The target is a glutathione S-transferase from Pseudomonadota.

Target sequence: MREIVTFLELYLELTVRELYPEAFFGGKVSDNVKERQLKLLTRYIPAFARLAKFSPYIAGDTFTLADCAAAVHLPLVSSCTKIIYGKDLLADLPVKDYLKTLSERPSVQKVNADRKANTELMLSRNK

Starting nanobody, numbered sequentially rather than by an antibody scheme: DVQLVESGGGLVQPGGSLRLSCAASESSLRIYFMAWYRQGPGEQRELVAVINPDGGTKYADSVKGRFTISRDNAKNMVYLLMSNLRPEDTAVYYCNRYEGGPWGQGTQVTVSS

This is the structural model for those sequences.
Amino acid sequence: MREIVTFLELYLELTVRELYPEAFFGGKVSDNVKERQLKLLTRYIPAFARLAKFSPYIAGDTFTLADCAAAVHLPLVSSCTKIIYGKDLLADLPVKDYLKTLSERPSVQKVNADRKANTELMLSRNK
Amino acid sequence: DVQLVESGGGLVQPGGSLRLSCAASESSLRIYFMAWYRQGPGEQRELVAVINPDGGTKYADSVKGRFTISRDNAKNMVYLLMSNLRPEDTAVYYCNRYEGGPWGQGTQVTVSS
């Protein structure tokens, strides 16, 4: 579980974050940076695929905090790479079906509702 | 904006060959996954071939062994070499990024006796 969250944040998100200015914010990223990040993602995405189980959750048969991290980061990796390179580099992984199934499962819906309630409680305590 | 211009279409006899070209004028193509699509009369646009930035290729089953996609990054060009053409290959052919991007005018390929 922690290993998958660390990989999502330090290898996938940190790598694609260099592309965000152009992909999402109207800025410019040099072709050299785009090339470098593509080479990194070409190595990192297969490594992530060996860590991720998708059976049916990211770390196995139980929903964990790693699924929360995946739900935040994987759509951004998909969108960013599609915009910058013209292909969703996660397309060969079962990410699209995973995210769809995640949002439709009763246990996932309950966890999302509990997270919403807990987030609102935590925000009221931090004020 | 990526502006792409397709060319090289025409009328050919069955069994003939054509090479289509895709030129970009304002943006380097070298980082893009590029593709050729085609749209036959009354049909939906369909994927024909894909070429990756590293040169890897993939083909629709209907054209495998007859068509070859290639790229020349120095000239900022993508090509489709079509061999052993058949009447069912008759279509308007489009070049684009593999996922997304605006469509150009395309180039007409007509295979007829």

All structures and effects on binding described here are computed predictions, and none comes from an experiment.

## R30Y and F33L

In the binder's CDR1, R30 forms a salt bridge with target E35, while F33 lies against target Y85, K87 and L89 and makes a backbone hydrogen bond with Y85. What happens with R30Y and F33L together?

Predicted binding is greatly reduced, and no reliable pose emerges. Losing a charge or an aromatic ring could each be responsible. The starting design remains the running best.

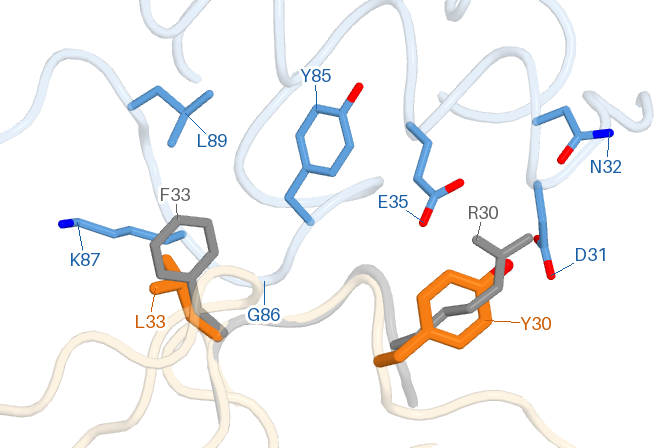
R30Y and F33L are overlaid on the earlier pose near target E35, Y85, K87 and L89, with old side chains gray, new ones orange and target residues blue. Dashes in these pictures mark polar contacts in a single prediction; the text counts only contacts that most of the models share.

## S28N and Y32F

Binder S28 grazes target D31, and binder Y32 rests on target I84 and Y85. How do S28N and Y32F fare?

Predicted binding is essentially unchanged, so neither swap is kept. Both residues retain their contacts, suggesting that the tyrosine's hydroxyl contributes little.

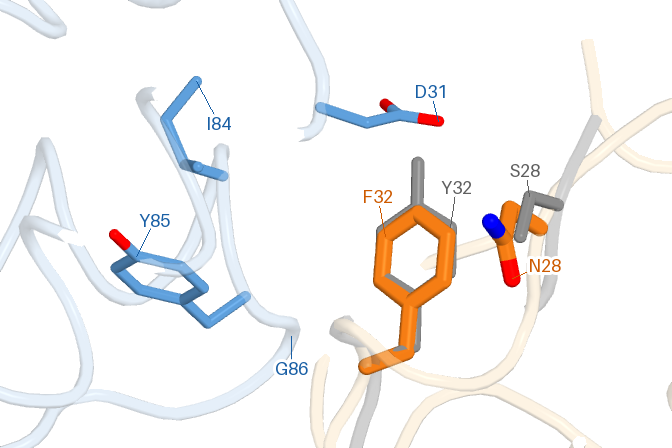
S28N and Y32F appear with target D31, I84 and Y85.

## F33T

Binder F33 spans target Y85, K87 and L89, where a helix gives way to a loop. What does F33T do?

The design ranks far lower, with no dependable placement on the target. Threonine is probably too small to cover the surface that the ring does.

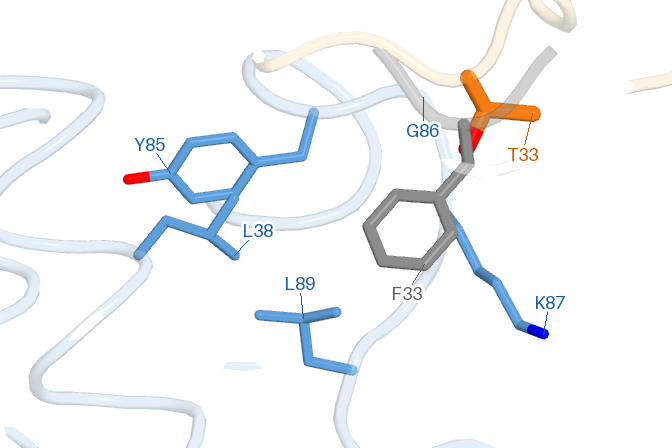
F33T is shown beside target Y85, K87 and L89.

## P53L

In the binder's CDR2, P53 sits against L38 on a target helix. What follows from P53L?

The swap is predicted to be very harmful, leaving the pose uncertain. Leucine is also nonpolar, but it may crowd target L38 or loosen a loop that proline holds in shape.

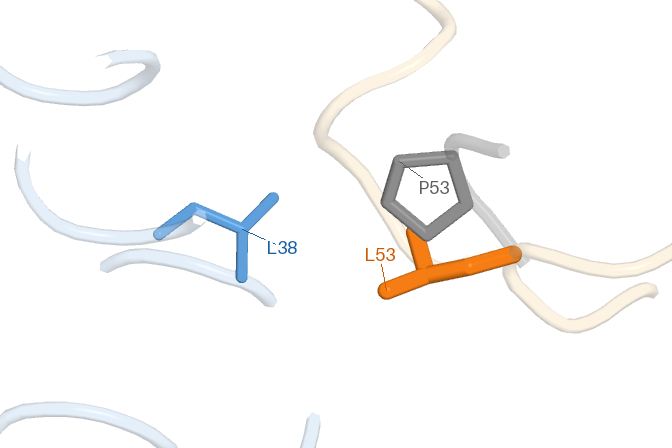
P53L is drawn with target L38.

## E99K

E99, in the binder's CDR3, lies against target K82 and K87 and hydrogen-bonds to the backbone of G86 and D88. How does the charge reversal E99K play out?

It underperforms in silico, and its position on the target is unresolved. A positive side chain is plausibly repelled by the neighboring target lysines.

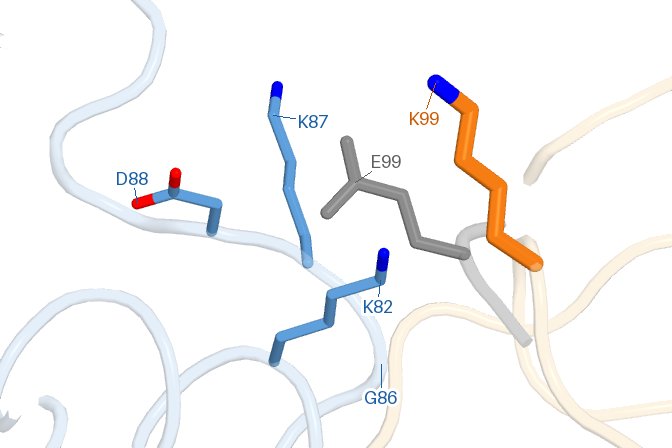
E99K appears among target K82, G86, K87 and D88.

## I31F and F33V

Binder I31 touches target K34, E35 and Y85, and binder F33 covers Y85, K87 and L89. What if I31F adds a ring while F33V removes one?

The pair is predicted to diminish binding sharply, and no trustworthy complex results. Crowding at position 31 and a gap at 33 are both possible, but their effects cannot be separated.

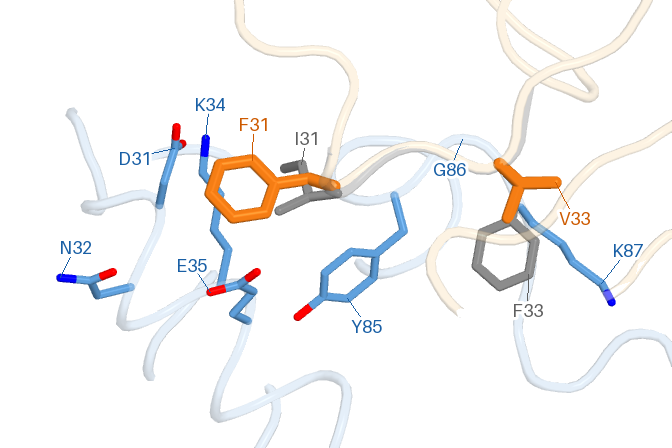
I31F and F33V are overlaid on the earlier pose near target K34, E35, Y85 and K87.

## R30S

Binder R30 pairs with target E35. What is the effect of R30S?

Predicted binding is reduced, and the pose becomes doubtful. Serine has neither the reach nor the charge for that salt bridge, which likely helps position CDR1.

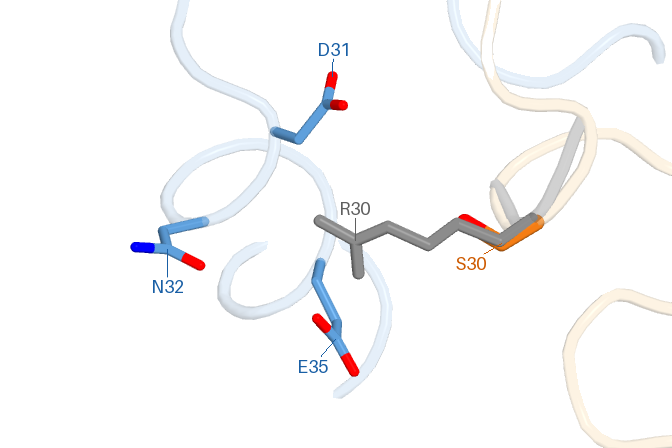
R30S is shown with target D31 and E35.

## R30V and F33S

R30V replaces the binder's partner for target E35, and F33S replaces the ring lying on target Y85, K87 and L89. How does this design compare?

It ranks far below the running best and finds no convincing pose. Valine cannot form a salt bridge and serine offers little nonpolar surface, so both may contribute.

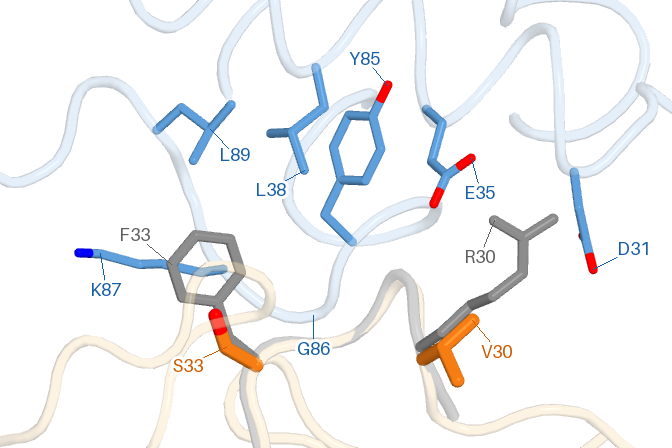
R30V and F33S are overlaid on the earlier pose beside target E35, Y85, K87 and L89.

## F33Q and E99N

Binder F33 contacts target Y85, K87 and L89, while binder E99 meets K82 and the loop from G86 to D88. What comes of introducing amides with F33Q and E99N?

The design underperforms badly in silico, without a reliable pose. Losing the ring could be enough to explain this, so it says little about asparagine at 99.

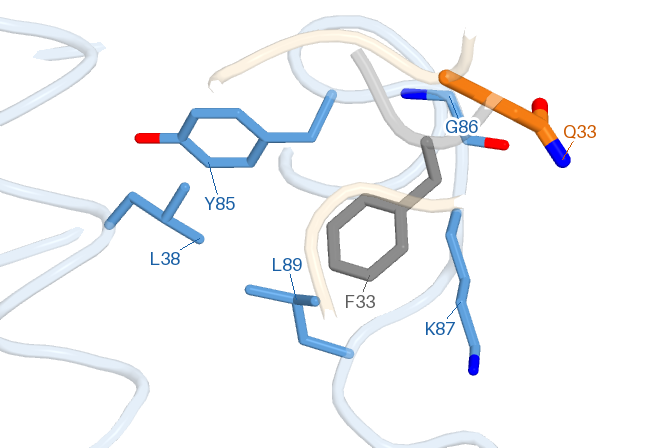
F33Q is drawn near target Y85, K87 and L89.

## Y98T

Y98, in the binder's CDR3, leans on target K87. How much does Y98T matter?

Predicted binding is greatly reduced, and the placement is uncertain. An aromatic face can lie along a lysine's hydrocarbon stem, which threonine is probably too short to do.

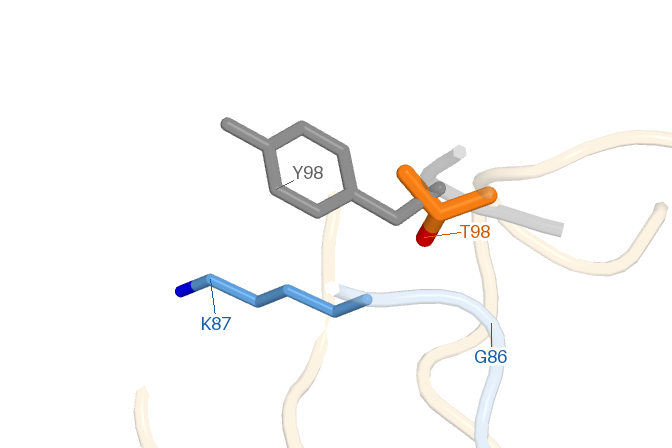
Y98T appears with target G86 and K87.

## F33M

F33M puts a long, nonpolar side chain where the binder's ring meets target Y85, K87 and L89. What is the result?

The swap is predicted to be very harmful, with no credible pose. Since methionine fares poorly as well as threonine, the site seems to need the ring's flat, rigid shape as much as nonpolar character.

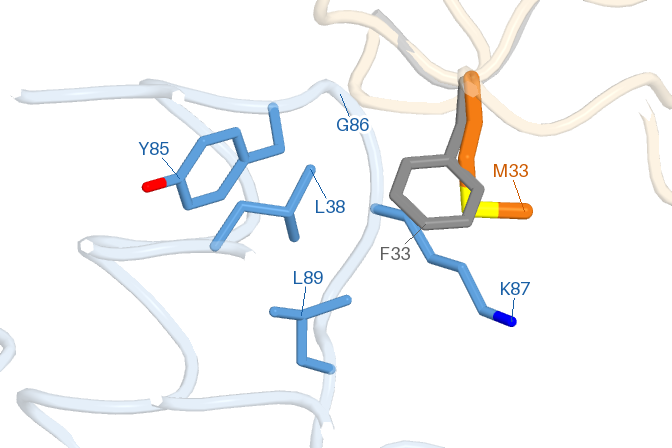
F33M is overlaid on the earlier pose with target Y85, K87 and L89.

## Y98I

And how does Y98I fare in place of the binder's tyrosine against target K87?

It ranks lower, again without a dependable pose, though the drop is smaller than with threonine. Nonpolar bulk may partly stand in for the ring.

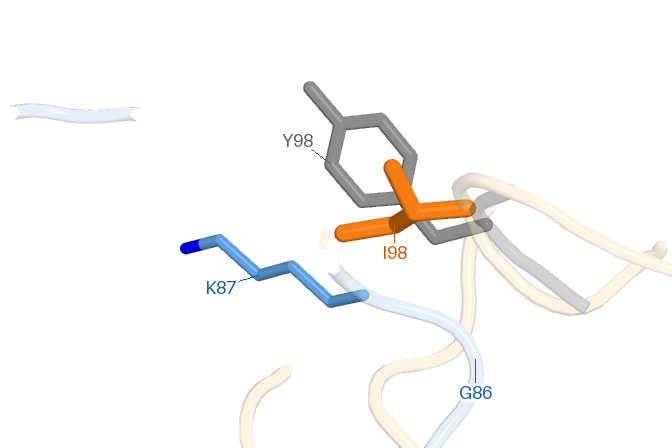
Y98I is shown beside target G86 and K87.

## S28N and R97N

Binder S28 only brushes target D31, while R97, in the binder's CDR3, hydrogen-bonds to the backbone of target I83. What do S28N and R97N bring?

Predicted binding is much reduced, and the pose is unresolved. S28N appeared earlier in a design with no real change, so suspicion falls on R97N. Asparagine probably cannot reach the end of the target helix as arginine does.

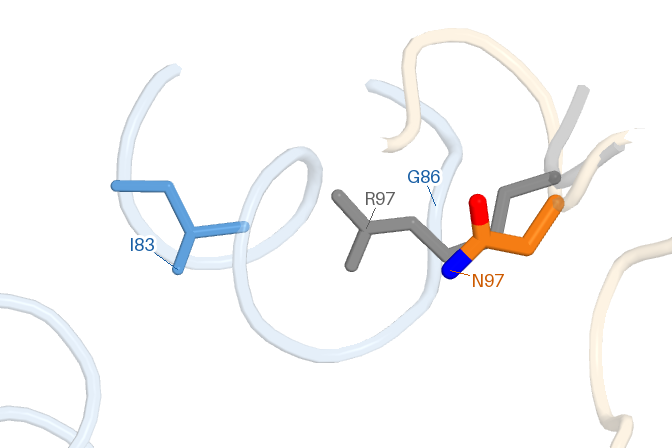
R97N is overlaid on the earlier pose near target I83 and G86.

## I31L and E99Q

Binder I31 touches target K34, E35 and Y85, and binder E99 meets K82, K87 and the backbone of G86 and D88. Where do I31L and E99Q lead?

Predicted binding is improved, and both swaps enter the running best. Binder L31 keeps target K34 and E35 but trades Y85 for D31. Binder Q99 retains the glutamate's contacts and also settles against target D88, perhaps because a neutral amide is more comfortable beside that acid.

Elsewhere, binder R30 gains a salt bridge with target D31, while binder R97 loses its bond to I83. Neither swap is tested alone, so the credit cannot be assigned.

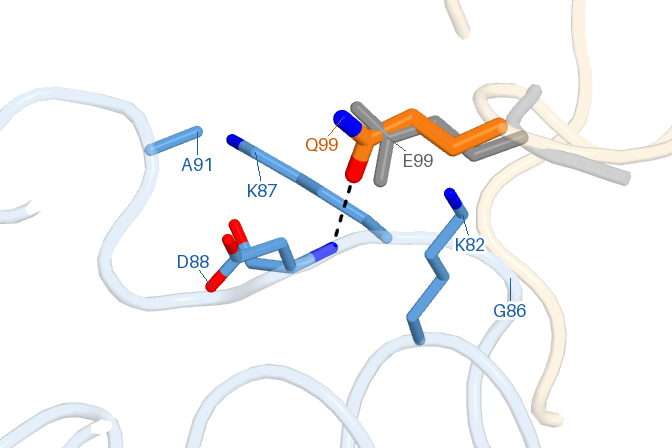
E99Q appears with target K82, G86, K87 and D88.

## P53A and Y98N

In the new running best, binder P53 touches target L38, and binder Y98 rests on K87 and makes a backbone hydrogen bond with G86. What happens with P53A and Y98N?

Together they are predicted to diminish binding greatly, leaving no reliable pose. Both positions have already proved sensitive, and either lost ring could account for it.

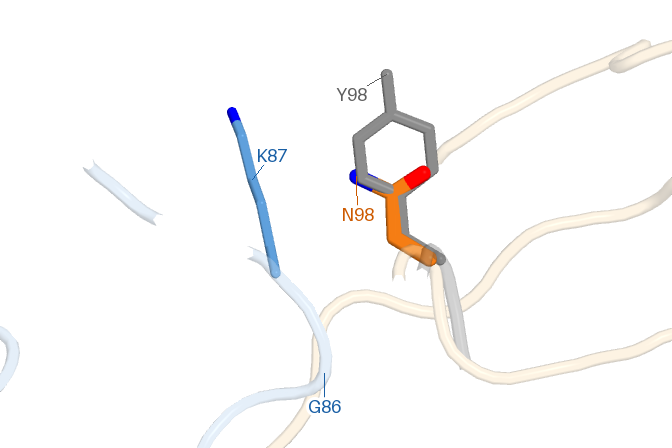
Y98N is overlaid on the earlier pose beside target G86 and K87.

## Y32I

Binder Y32 lies against target I84 and Y85. What does the smaller, branched side chain of Y32I do?

It is predicted to boost binding greatly and joins the running best. Binder I32 touches only Y85, but binder R97 now hydrogen-bonds to the backbone of target K82 and I83. Removing the ring may let CDR3 settle against the helix end, whose carbonyls suit a positive side chain. The gain may therefore be indirect.

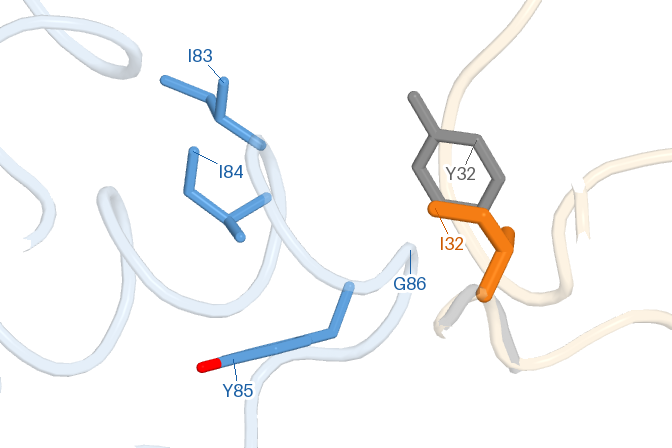
Y32I is shown with target I83, I84, Y85 and G86.

## I32P and R97N

Binder I32 rests on target Y85, while binder R97 touches G86 and bonds to the backbone of K82 and I83. How do I32P and R97N compare?

The design ranks far lower and cannot be placed with confidence. R97N probably forfeits those bonds, and proline may also distort CDR1.

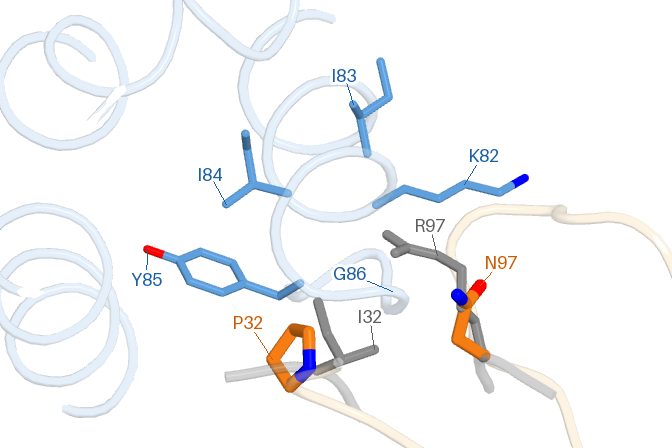
I32P and R97N are overlaid on the earlier pose near target K82, I83, Y85 and G86.

## Y98P

Binder Y98 still lies against target K87. What follows from Y98P?

This design underperforms by a wide margin in silico. Proline keeps contact with K87, but neighboring binder R97 loses its bonds to target K82 and I83. The constrained backbone likely shifts CDR3 out of position.

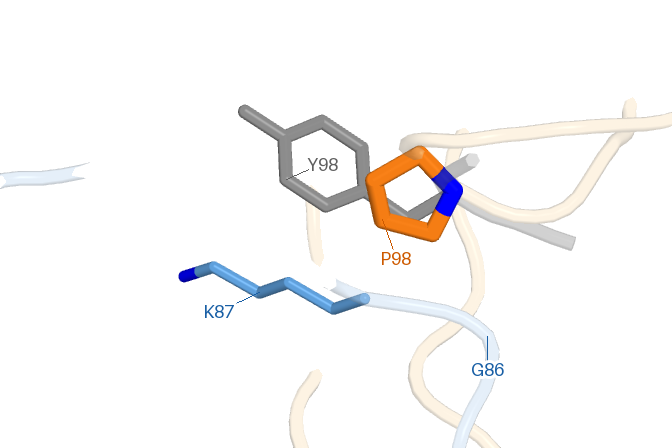
Y98P is drawn with target G86 and K87.

## L31Y and I32T

Binder L31 contacts target D31, K34 and E35, and binder I32 contacts Y85. What is the effect of L31Y with I32T?

Predicted binding is greatly reduced. Binder Y31 adds contact with target Y85 and a hydrogen bond to E35, and binder T32 still touches Y85, but binder R30 loses its salt bridge with E35. The tyrosine may compete for that acid, or threonine may be too polar for its site. Extra contacts do not guarantee a higher rank.

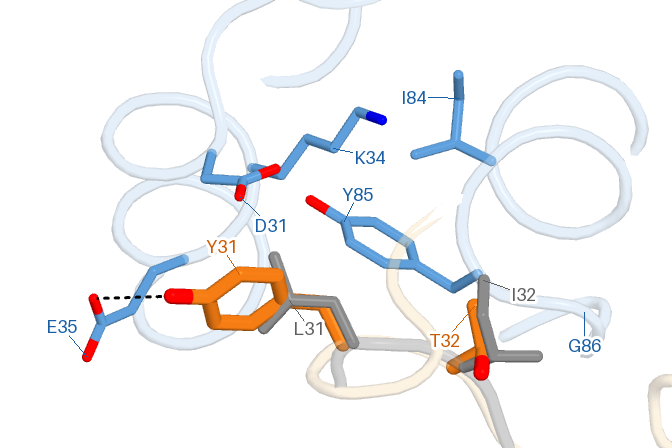
L31Y and I32T appear with target D31, K34, E35 and Y85.

## What the predictions favor

The best design overall carries I31L, Y32I and E99Q. It ranks far above the start, and its interface is modelled with confidence.

Final sequence: DVQLVESGGGLVQPGGSLRLSCAASESSLRLIFMAWYRQGPGEQRELVAVINPDGGTKYADSVKGRFTISRDNAKNMVYLLMSNLRPEDTAVYYCNRYQGGPWGQGTQVTVSS

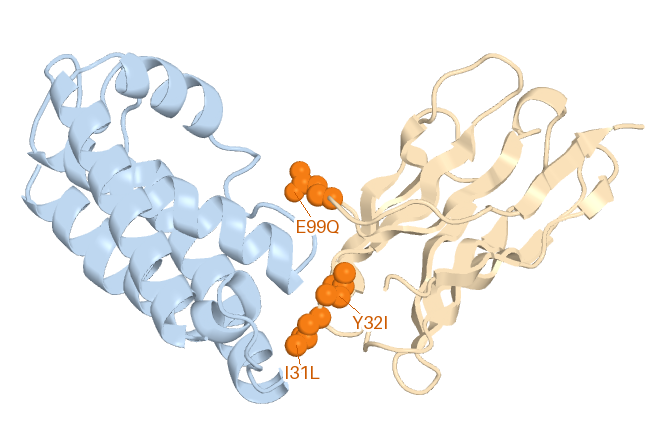
The whole final complex shows the target in pale blue, the binder in pale orange and the side chains that differ from the start as orange spheres.

Along the target helix bearing D31, K34, E35 and L38, the predictions favor the binder's R30 for the acids, a medium aliphatic residue such as L31 beside it, and P53 against L38. At the other helix end and its loop, they favor a compact nonpolar I32 on Y85, the ring of F33 across Y85, K87 and L89, and the ring of Y98 on K87. The long, positive R97 reaches the backbone of target K82 and I83, and neutral Q99 fits along the loop, though its benefit is seen only together with L31.

On the binder, the predictions argue against shortening either arginine, removing the rings at 33 and 98, replacing P53 or placing lysine at 99. Aromatic residues at 31 and proline or threonine at 32 also look unfavorable, although each appears only alongside another swap.